The starting design is a 67-residue minibinder that lays two helices across the strands of its target, a DUF3224 domain-containing protein from Gammaproteobacteria. All structures and binding effects here are computational predictions, not experimental measurements.

Target sequence: MTVKGTFDVDLSPQNDKNTPAGRMLIEKKYTGAMVGLGLGQMISKHTDNGVAVYFAIEEFVGCVDEKDGSFTLLHQGKMSAEEQSLEISILAGSGSGALTNICGNMRIIQQDGKHHYELDYQLSLLV

Starting design: GGEEEEAKEAYVDEMADFLERFFPALEKRMKKKGEPLTEKKMKEIVSQFSDFFEHAYERLLEKLARQ

Co-folded model of the target and the binder:
Amino acid sequence: MTVKGTFDVDLSPQNDKNTPAGRMLIEKKYTGAMVGLGLGQMISKHTDNGVAVYFAIEEFVGCVDEKDGSFTLLHQGKMSAEEQSLEISILAGSGSGALTNICGNMRIIQQDGKHHYELDYQLSLLV
Amino acid sequence: GGEEEEAKEAYVDEMADFLERFFPALEKRMKKKGEPLTEKKMKEIVSQFSDFFEHAYERLLEKLARQ
Repeated sequence: MTVKGTFDVDLSPQNDKNTPAGRMLIEKKYTGAMVGLGLGQMISKHTDNGVAVYFAIEEFVGCVDEKDGSFTLLHQGKMSAEEQSLEISILAGSGSGALTNICGNMRIIQQDGKHHYELDYQLSLLV
Repeated sequence: GGEEEEAKEAYVDEMADFLERFFPALEKRMKKKGEPLTEKKMKEIVSQFSDFFEHAYERLLEKLARQ
């Protein structure tokens, strides 16, 4: 299943003393095929040699295609001369409610200040 | 504004400084492959990640225009 929608996002930098990485709080409001809230944290590092990395854990609570539940999204971004990538995956085993067996990936597309998502997901059943 | 707004601005400045190091390194690698680093490609890269990178890219362009 591939589904689409948009989200609004607010990222709030945090002032953690004596830490080597920066940290942000993530608040998202999803509309479209996903309706609900995403709450998470991001940690990031950038280097003097022009390399950056970030990692985030986001909890979605709401519904997907009118199925109620929750799941965790894992974000990993890399930015270097050799690699520019953003991977977002559903943490298998993190689902609840009607989404208990959810797995898949998300892509994010930013256009004209709008945040679009595409969620490729399936509901797997162990027989 | 508030402390949160100042923190967001400082982060955008920090990311603009990062992009000032990142893009020359990327351009050098692409030149070795015979590929130009265009403004369109730069926007595609920064828009892939977050609004902070897009704002940082705009701020970098402002810095370069003043030099």

On binder helix 1, Phe18 and Phe22 cover the target surface around Gly50 and Met79, while Lys8 and Arg29 form salt bridges with target Asp10 and Glu82. On helix 2, Phe49 rests against target Tyr54 and Met79, and binder Phe52 meets target Leu11 and Met24. Each round makes substitutions in the baseline, the best binder so far, and is judged against it.

## Round 1: E14R, F18L, L19K

The E14R, F18L, L19K variant is assessed first, and its predicted binding is far weaker than the baseline's. Binder Phe18 normally spans target His46, Gly50, Val51, Ala52 and Met79, whereas binder Glu14 and Leu19 only graze this patch. The variant has no reliable pose, so its contacts cannot explain the loss.

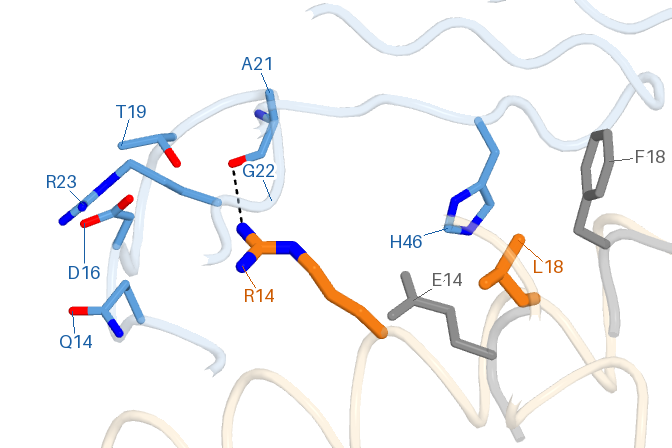
F18L and E14R near target Arg23 and His46, with old side chains gray, new ones orange and target residues blue. These views use one predicted model apiece and draw its polar contacts as dashes; a bond that most other predictions lack is treated as absent in the text.

## Round 2: K8W, F22Q, E54Q

Against the target, the K8W, F22Q, E54Q form is predicted to perform far worse than the baseline. It gives up the charge that pairs with target Asp10 and the ring that covers target Gly50 and Met79. Either loss could matter, but the variant cannot be placed with confidence.

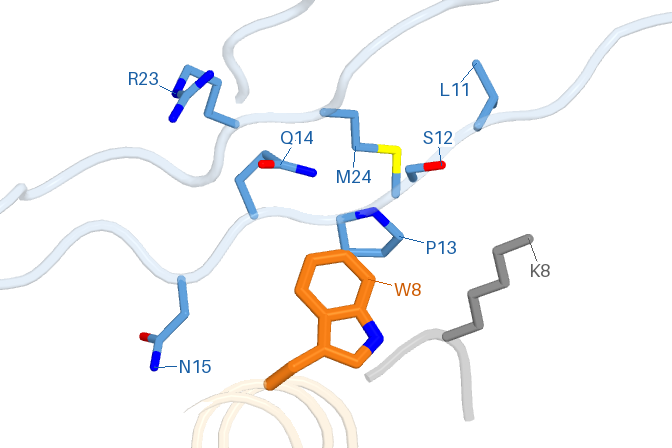
K8W near target Ser12 and Pro13, with the variant laid onto the earlier design's pose.

## Round 3: Q48M

The expected effect of Q48M is that binding gets stronger. Binder Gln48 only brushes target Gln84, Ser85 and Leu86, while methionine settles against the first two. A flexible, nonpolar side chain probably fits this strand more closely and is easier to take out of water. Q48M enters the baseline.

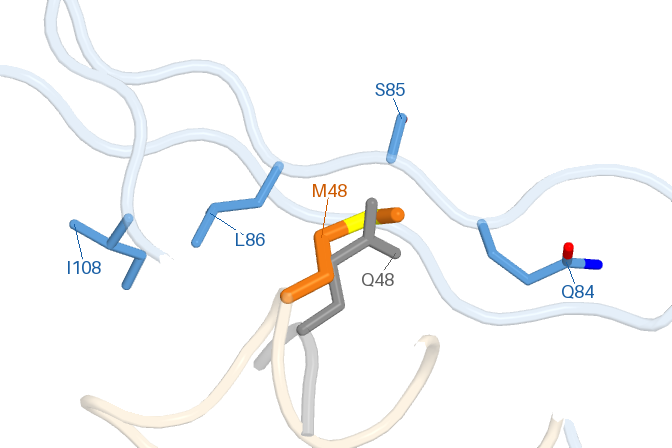
Q48M beside target Gln84, Ser85 and Leu86.

## Round 4: R21K, S47D, E54P

For R21K, S47D and E54P, the prediction is no appreciable effect. Binder Lys21 trades a hydrogen bond to the target Thr47 backbone for a salt bridge with Asp48. Binder Asp47 and Pro54 lose hydrogen bonds to target Gln110 and His115, but the proline meets target Leu11. Gains may offset losses, and the baseline stays.

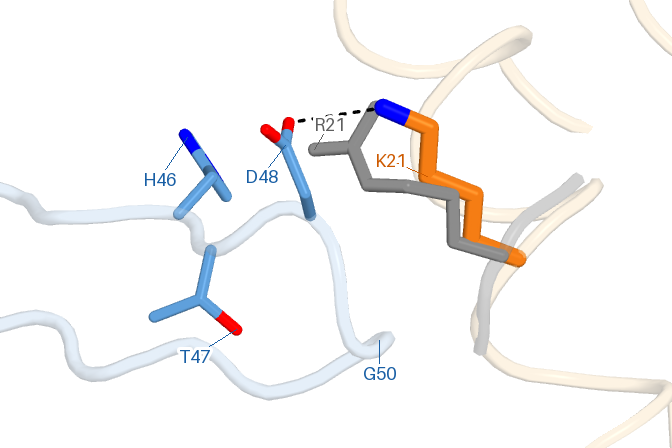
R21K near target Thr47 and Asp48.

## Round 5: F18M, L26N, S47H

Next comes the F18M, L26N, S47H variant, whose computed binding is weaker than the baseline's. Binder Met18 still reaches target His46 and Met79 but leaves Gly50, Val51 and Ala52, and binder His47 loses the hydrogen bond to target Gln110. New hydrogen bonds from binder Asn26 to the target backbone at Gly50 and Ala81 apparently do not compensate.

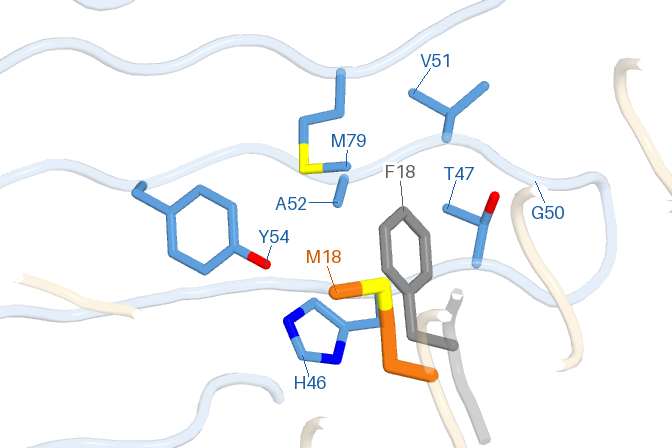
F18M among target His46, Gly50, Ala52 and Met79.

## Round 6: M48H

The M48H form is modelled as performing worse than the baseline. Histidine leans on target Ile109 instead of Gln84 and Ser85. Its rigid, polar ring seems less able than methionine to lie along that strand.

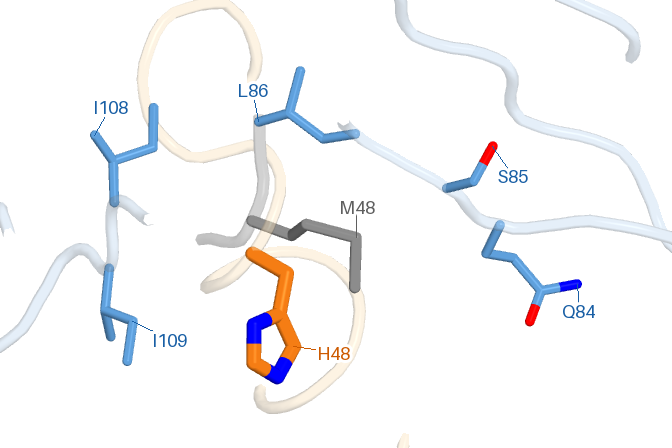
M48H with target Gln84, Ser85 and Ile109.

## Round 7: R21K, M48R, H55G

With R21K, M48R and H55G, binding is expected to get neither stronger nor weaker. Binder Arg48 replaces methionine's packing with a hydrogen bond to the target Gln84 backbone, perhaps another way to hold the same strand. Binder Lys21 stays against target Asp48, and binder position 55 makes no lasting contact in either form. Nothing is carried forward.

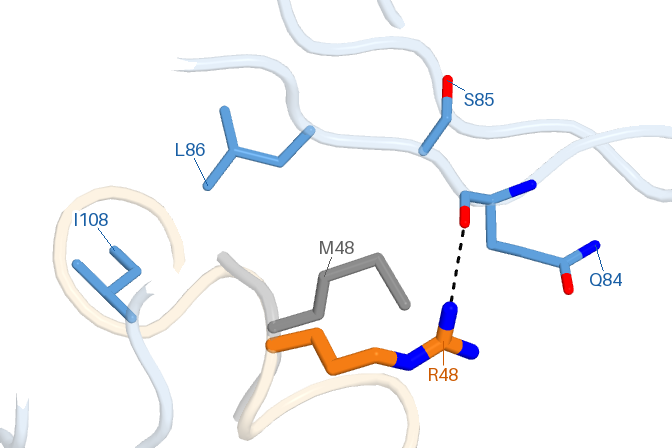
M48R beside target Gln84 and Ser85.

## Round 8: F18V, R21K, F53L

For F18V, R21K and F53L, the prediction is strongly favorable, and all three enter the baseline. Binder Val18 retains only target His46 and Gly50, binder Lys21 turns to target Asn49, and binder Leu53 leaves target Tyr54 and scarcely reaches Met79.

These reduced contacts do not explain the gain. However, binder Leu19, Phe49 and Phe52 pick up target Met79, Gln84 and Ser44, respectively. Smaller side chains may let their neighbors settle, though no single substitution can take the credit.

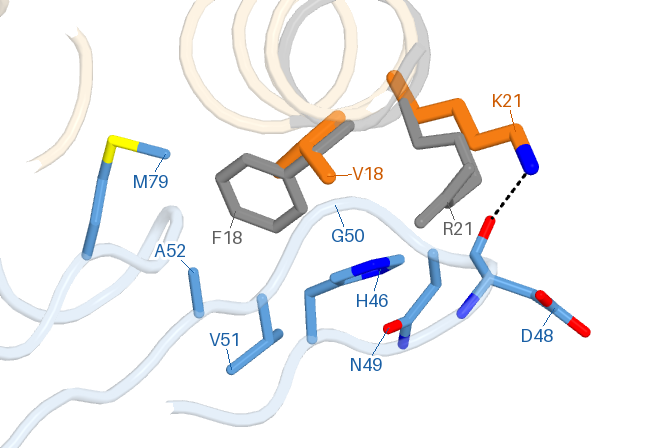
F18V and R21K near target His46, Asn49 and Gly50.

## Round 9: F49H

Here the variant is F49H, and its predicted binding is weaker than the baseline's. Binder Phe49 touches target Tyr54, Gly77 to Met79, and Gln84 to Leu86. Histidine keeps only the tyrosine and hydrogen-bonds to it. In this background, the new bond appears too little to repay the lost packing.

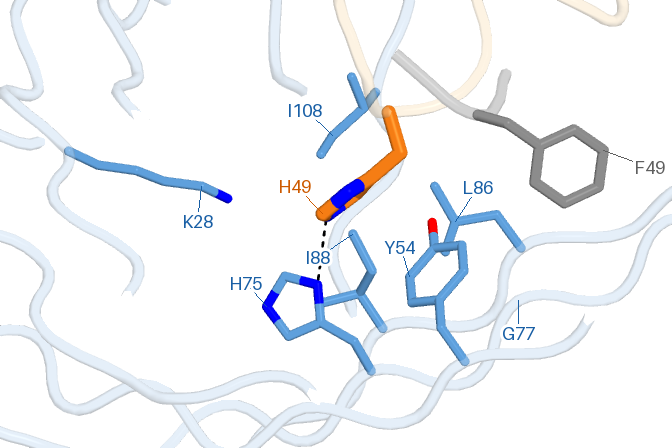
F49H near target Tyr54, Gly77 and Leu86.

## Round 10: S50A

Against the target, the S50A form is computed to perform on a par with the baseline. Alanine remains against target Gln110 but cannot make serine's hydrogen bond to target His115. That bond seems to add little, perhaps because water serves equally well. The baseline keeps serine.

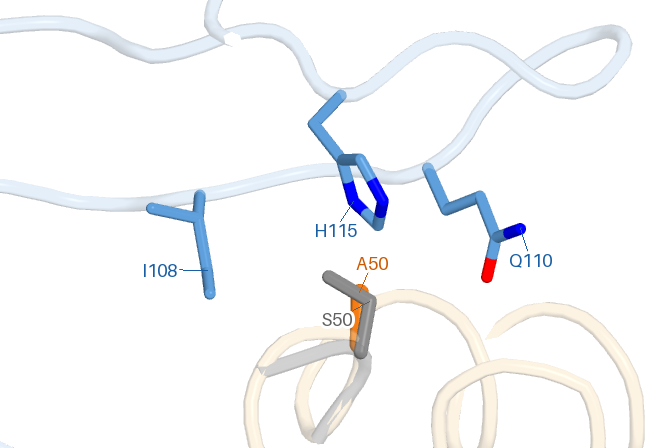
S50A beside target Gln110 and His115.

## Round 11: R29P, I45M, M48E

The predicted effect of R29P, I45M and M48E is that binding gets far weaker. No dependable pose emerges, so the explanation is tentative. Proline removes the salt bridge to target Glu82 and may distort helix 1, while glutamate puts a charge where methionine lies along target Gln84 to Leu86.

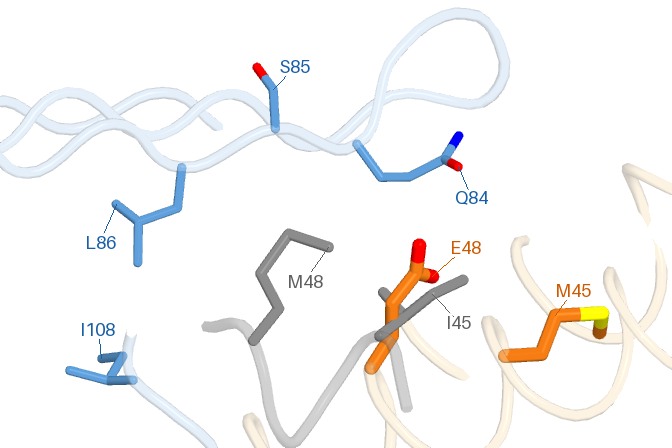
M48E and I45M near target Gln84 and Leu86, with the variant laid onto the earlier design's pose.

## Round 12: K21N, F22S, F49S

For K21N, F22S and F49S, the prediction is strongly unfavorable. Binder Phe22 and Phe49 both press against target Met79 and Gln84, and small, polar serines could hardly cover the same surface. That is a plausible cause, although the variant's placement is uncertain.

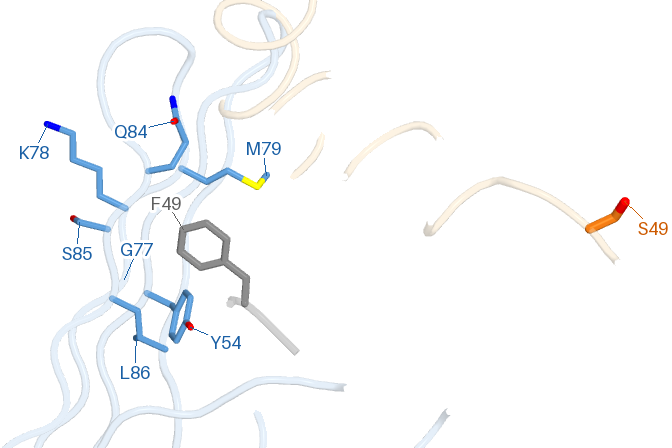
F49S near target Tyr54 and Met79, with the variant laid onto the earlier design's pose.

## Round 13: I45L, S50V, F52I

This round assesses I45L, S50V and F52I, and modelled binding is far weaker than the baseline's. Binder Phe52 sits on target Met42, Ser44, Ala52 and Tyr54, whereas isoleucine meets target Leu11 and Met24. Binder position 50 likewise moves from target Gln110 and His115 to Val9 and Leu11. Helix 2 seems to shift into a poorer seat, although binder Leu45 now rests on target Gln84.

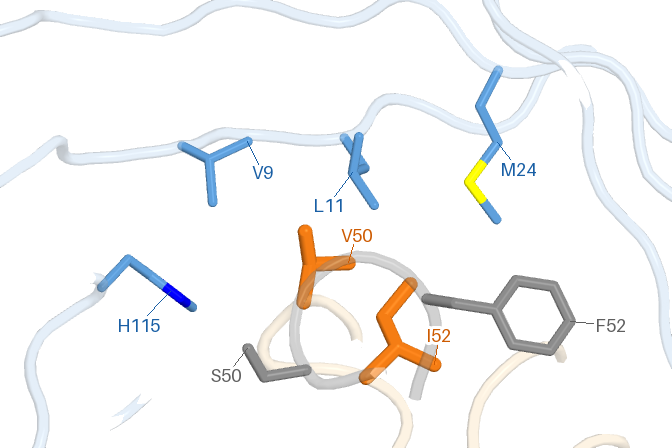
F52I and S50V near target Val9, Leu11 and Met24, with the old binder laid onto the new pose.

## Round 14: A7F, L19M, A25F

The A7F, L19M, A25F form is predicted to perform far worse than the baseline. Binder Phe7 adds contact with target Asn15, and binder Phe25 with target Asn49 and Gly50. Yet binder Met15, Val18 and Met19 come away from target His46, Gly50 and Met79, respectively. The bulky rings may prop the middle of helix 1 off the surface.

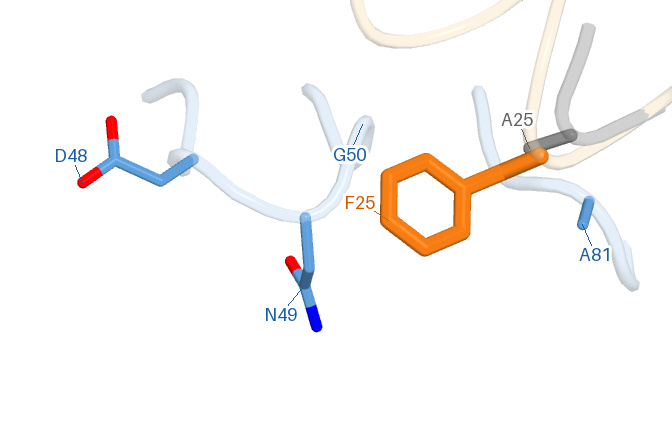
A25F beside target Asn49 and Gly50.

## Round 15: V18F, F49H, H55G

The expected effect of V18F, F49H and H55G is that binding gets stronger, and all three enter the baseline. Restored binder Phe18 regains target Val51, Ala52 and Met79. Binder His49 hydrogen-bonds to target Tyr54 as in round 9, but now also keeps contact with target Met79, Ser85 and Leu86. Binder Gly55 has no steady partner. Histidine's value thus appears to depend on its background, although the roles of V18F and H55G cannot be separated.

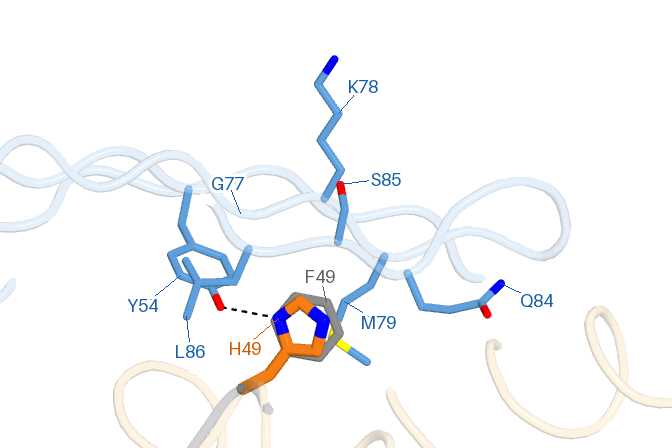
F49H among target Tyr54, Met79, Ser85 and Leu86.

## Round 16: F18T, D51S, E54Y

For F18T, D51S and E54Y, the prediction is essentially no change. Binder Thr18 covers less surface but hydrogen-bonds to target His46, and binder Ser51 loses a salt bridge with target Lys28. The new tyrosine lies along target Val9, Asp10 and Leu11, hydrogen-bonding to the last two. These exchanges may cancel, and the baseline stays.

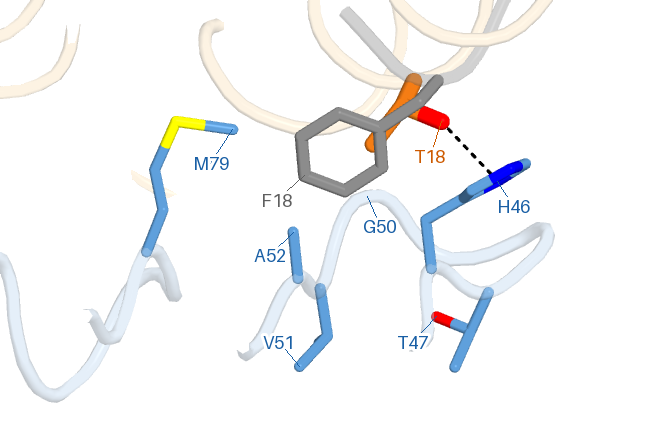
F18T near target His46 and Gly50.

## The resulting design

The best design overall comes from round 15: GGEEEEAKEAYVDEMADFLEKFFPALEKRMKKKGEPLTEKKMKEIVSMHSDFLEGAYERLLEKLARQ

It differs from the start by R21K, Q48M, F49H, F53L and H55G. Its predicted binding is far stronger, and its interface is modelled with confidence.

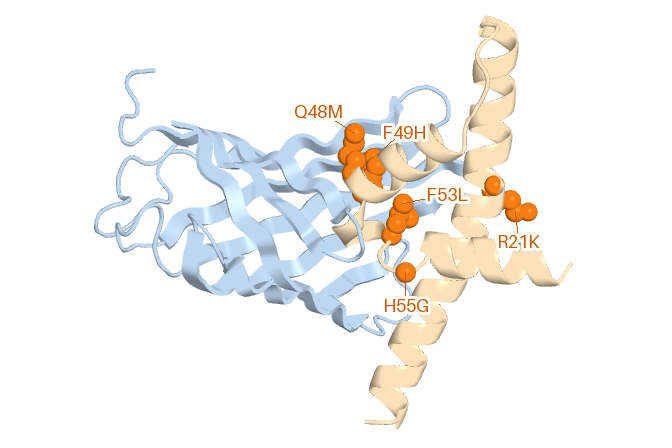
The final complex, with the target pale blue, the binder pale orange and side chains that differ from the start as orange spheres.

The predictions favor a nonpolar core around target Met79, carried by binder Phe18, Phe22 and Phe52. The rings at 22 and 52 look worth keeping, although they are only replaced alongside other substitutions. Binder position 18 is more permissive, accepting valine or threonine in suitable combinations, and leucine suffices at 53.

Along target Gln84 to Leu86, binder position 48 favors flexible methionine over glutamine or histidine. Position 49 favors a broadly packed ring: phenylalanine, or histidine when it keeps packing while bonding to target Tyr54. At the rim, binder Lys8 and Arg29 supply positive partners for target Asp10 and Glu82.

The predictions disfavor combinations that swap the core rings for polar, nonaromatic side chains at binder position 22 or 49, put proline at 29 with glutamate at 48, or add bulk at 7 and 25 at the expense of the central packing.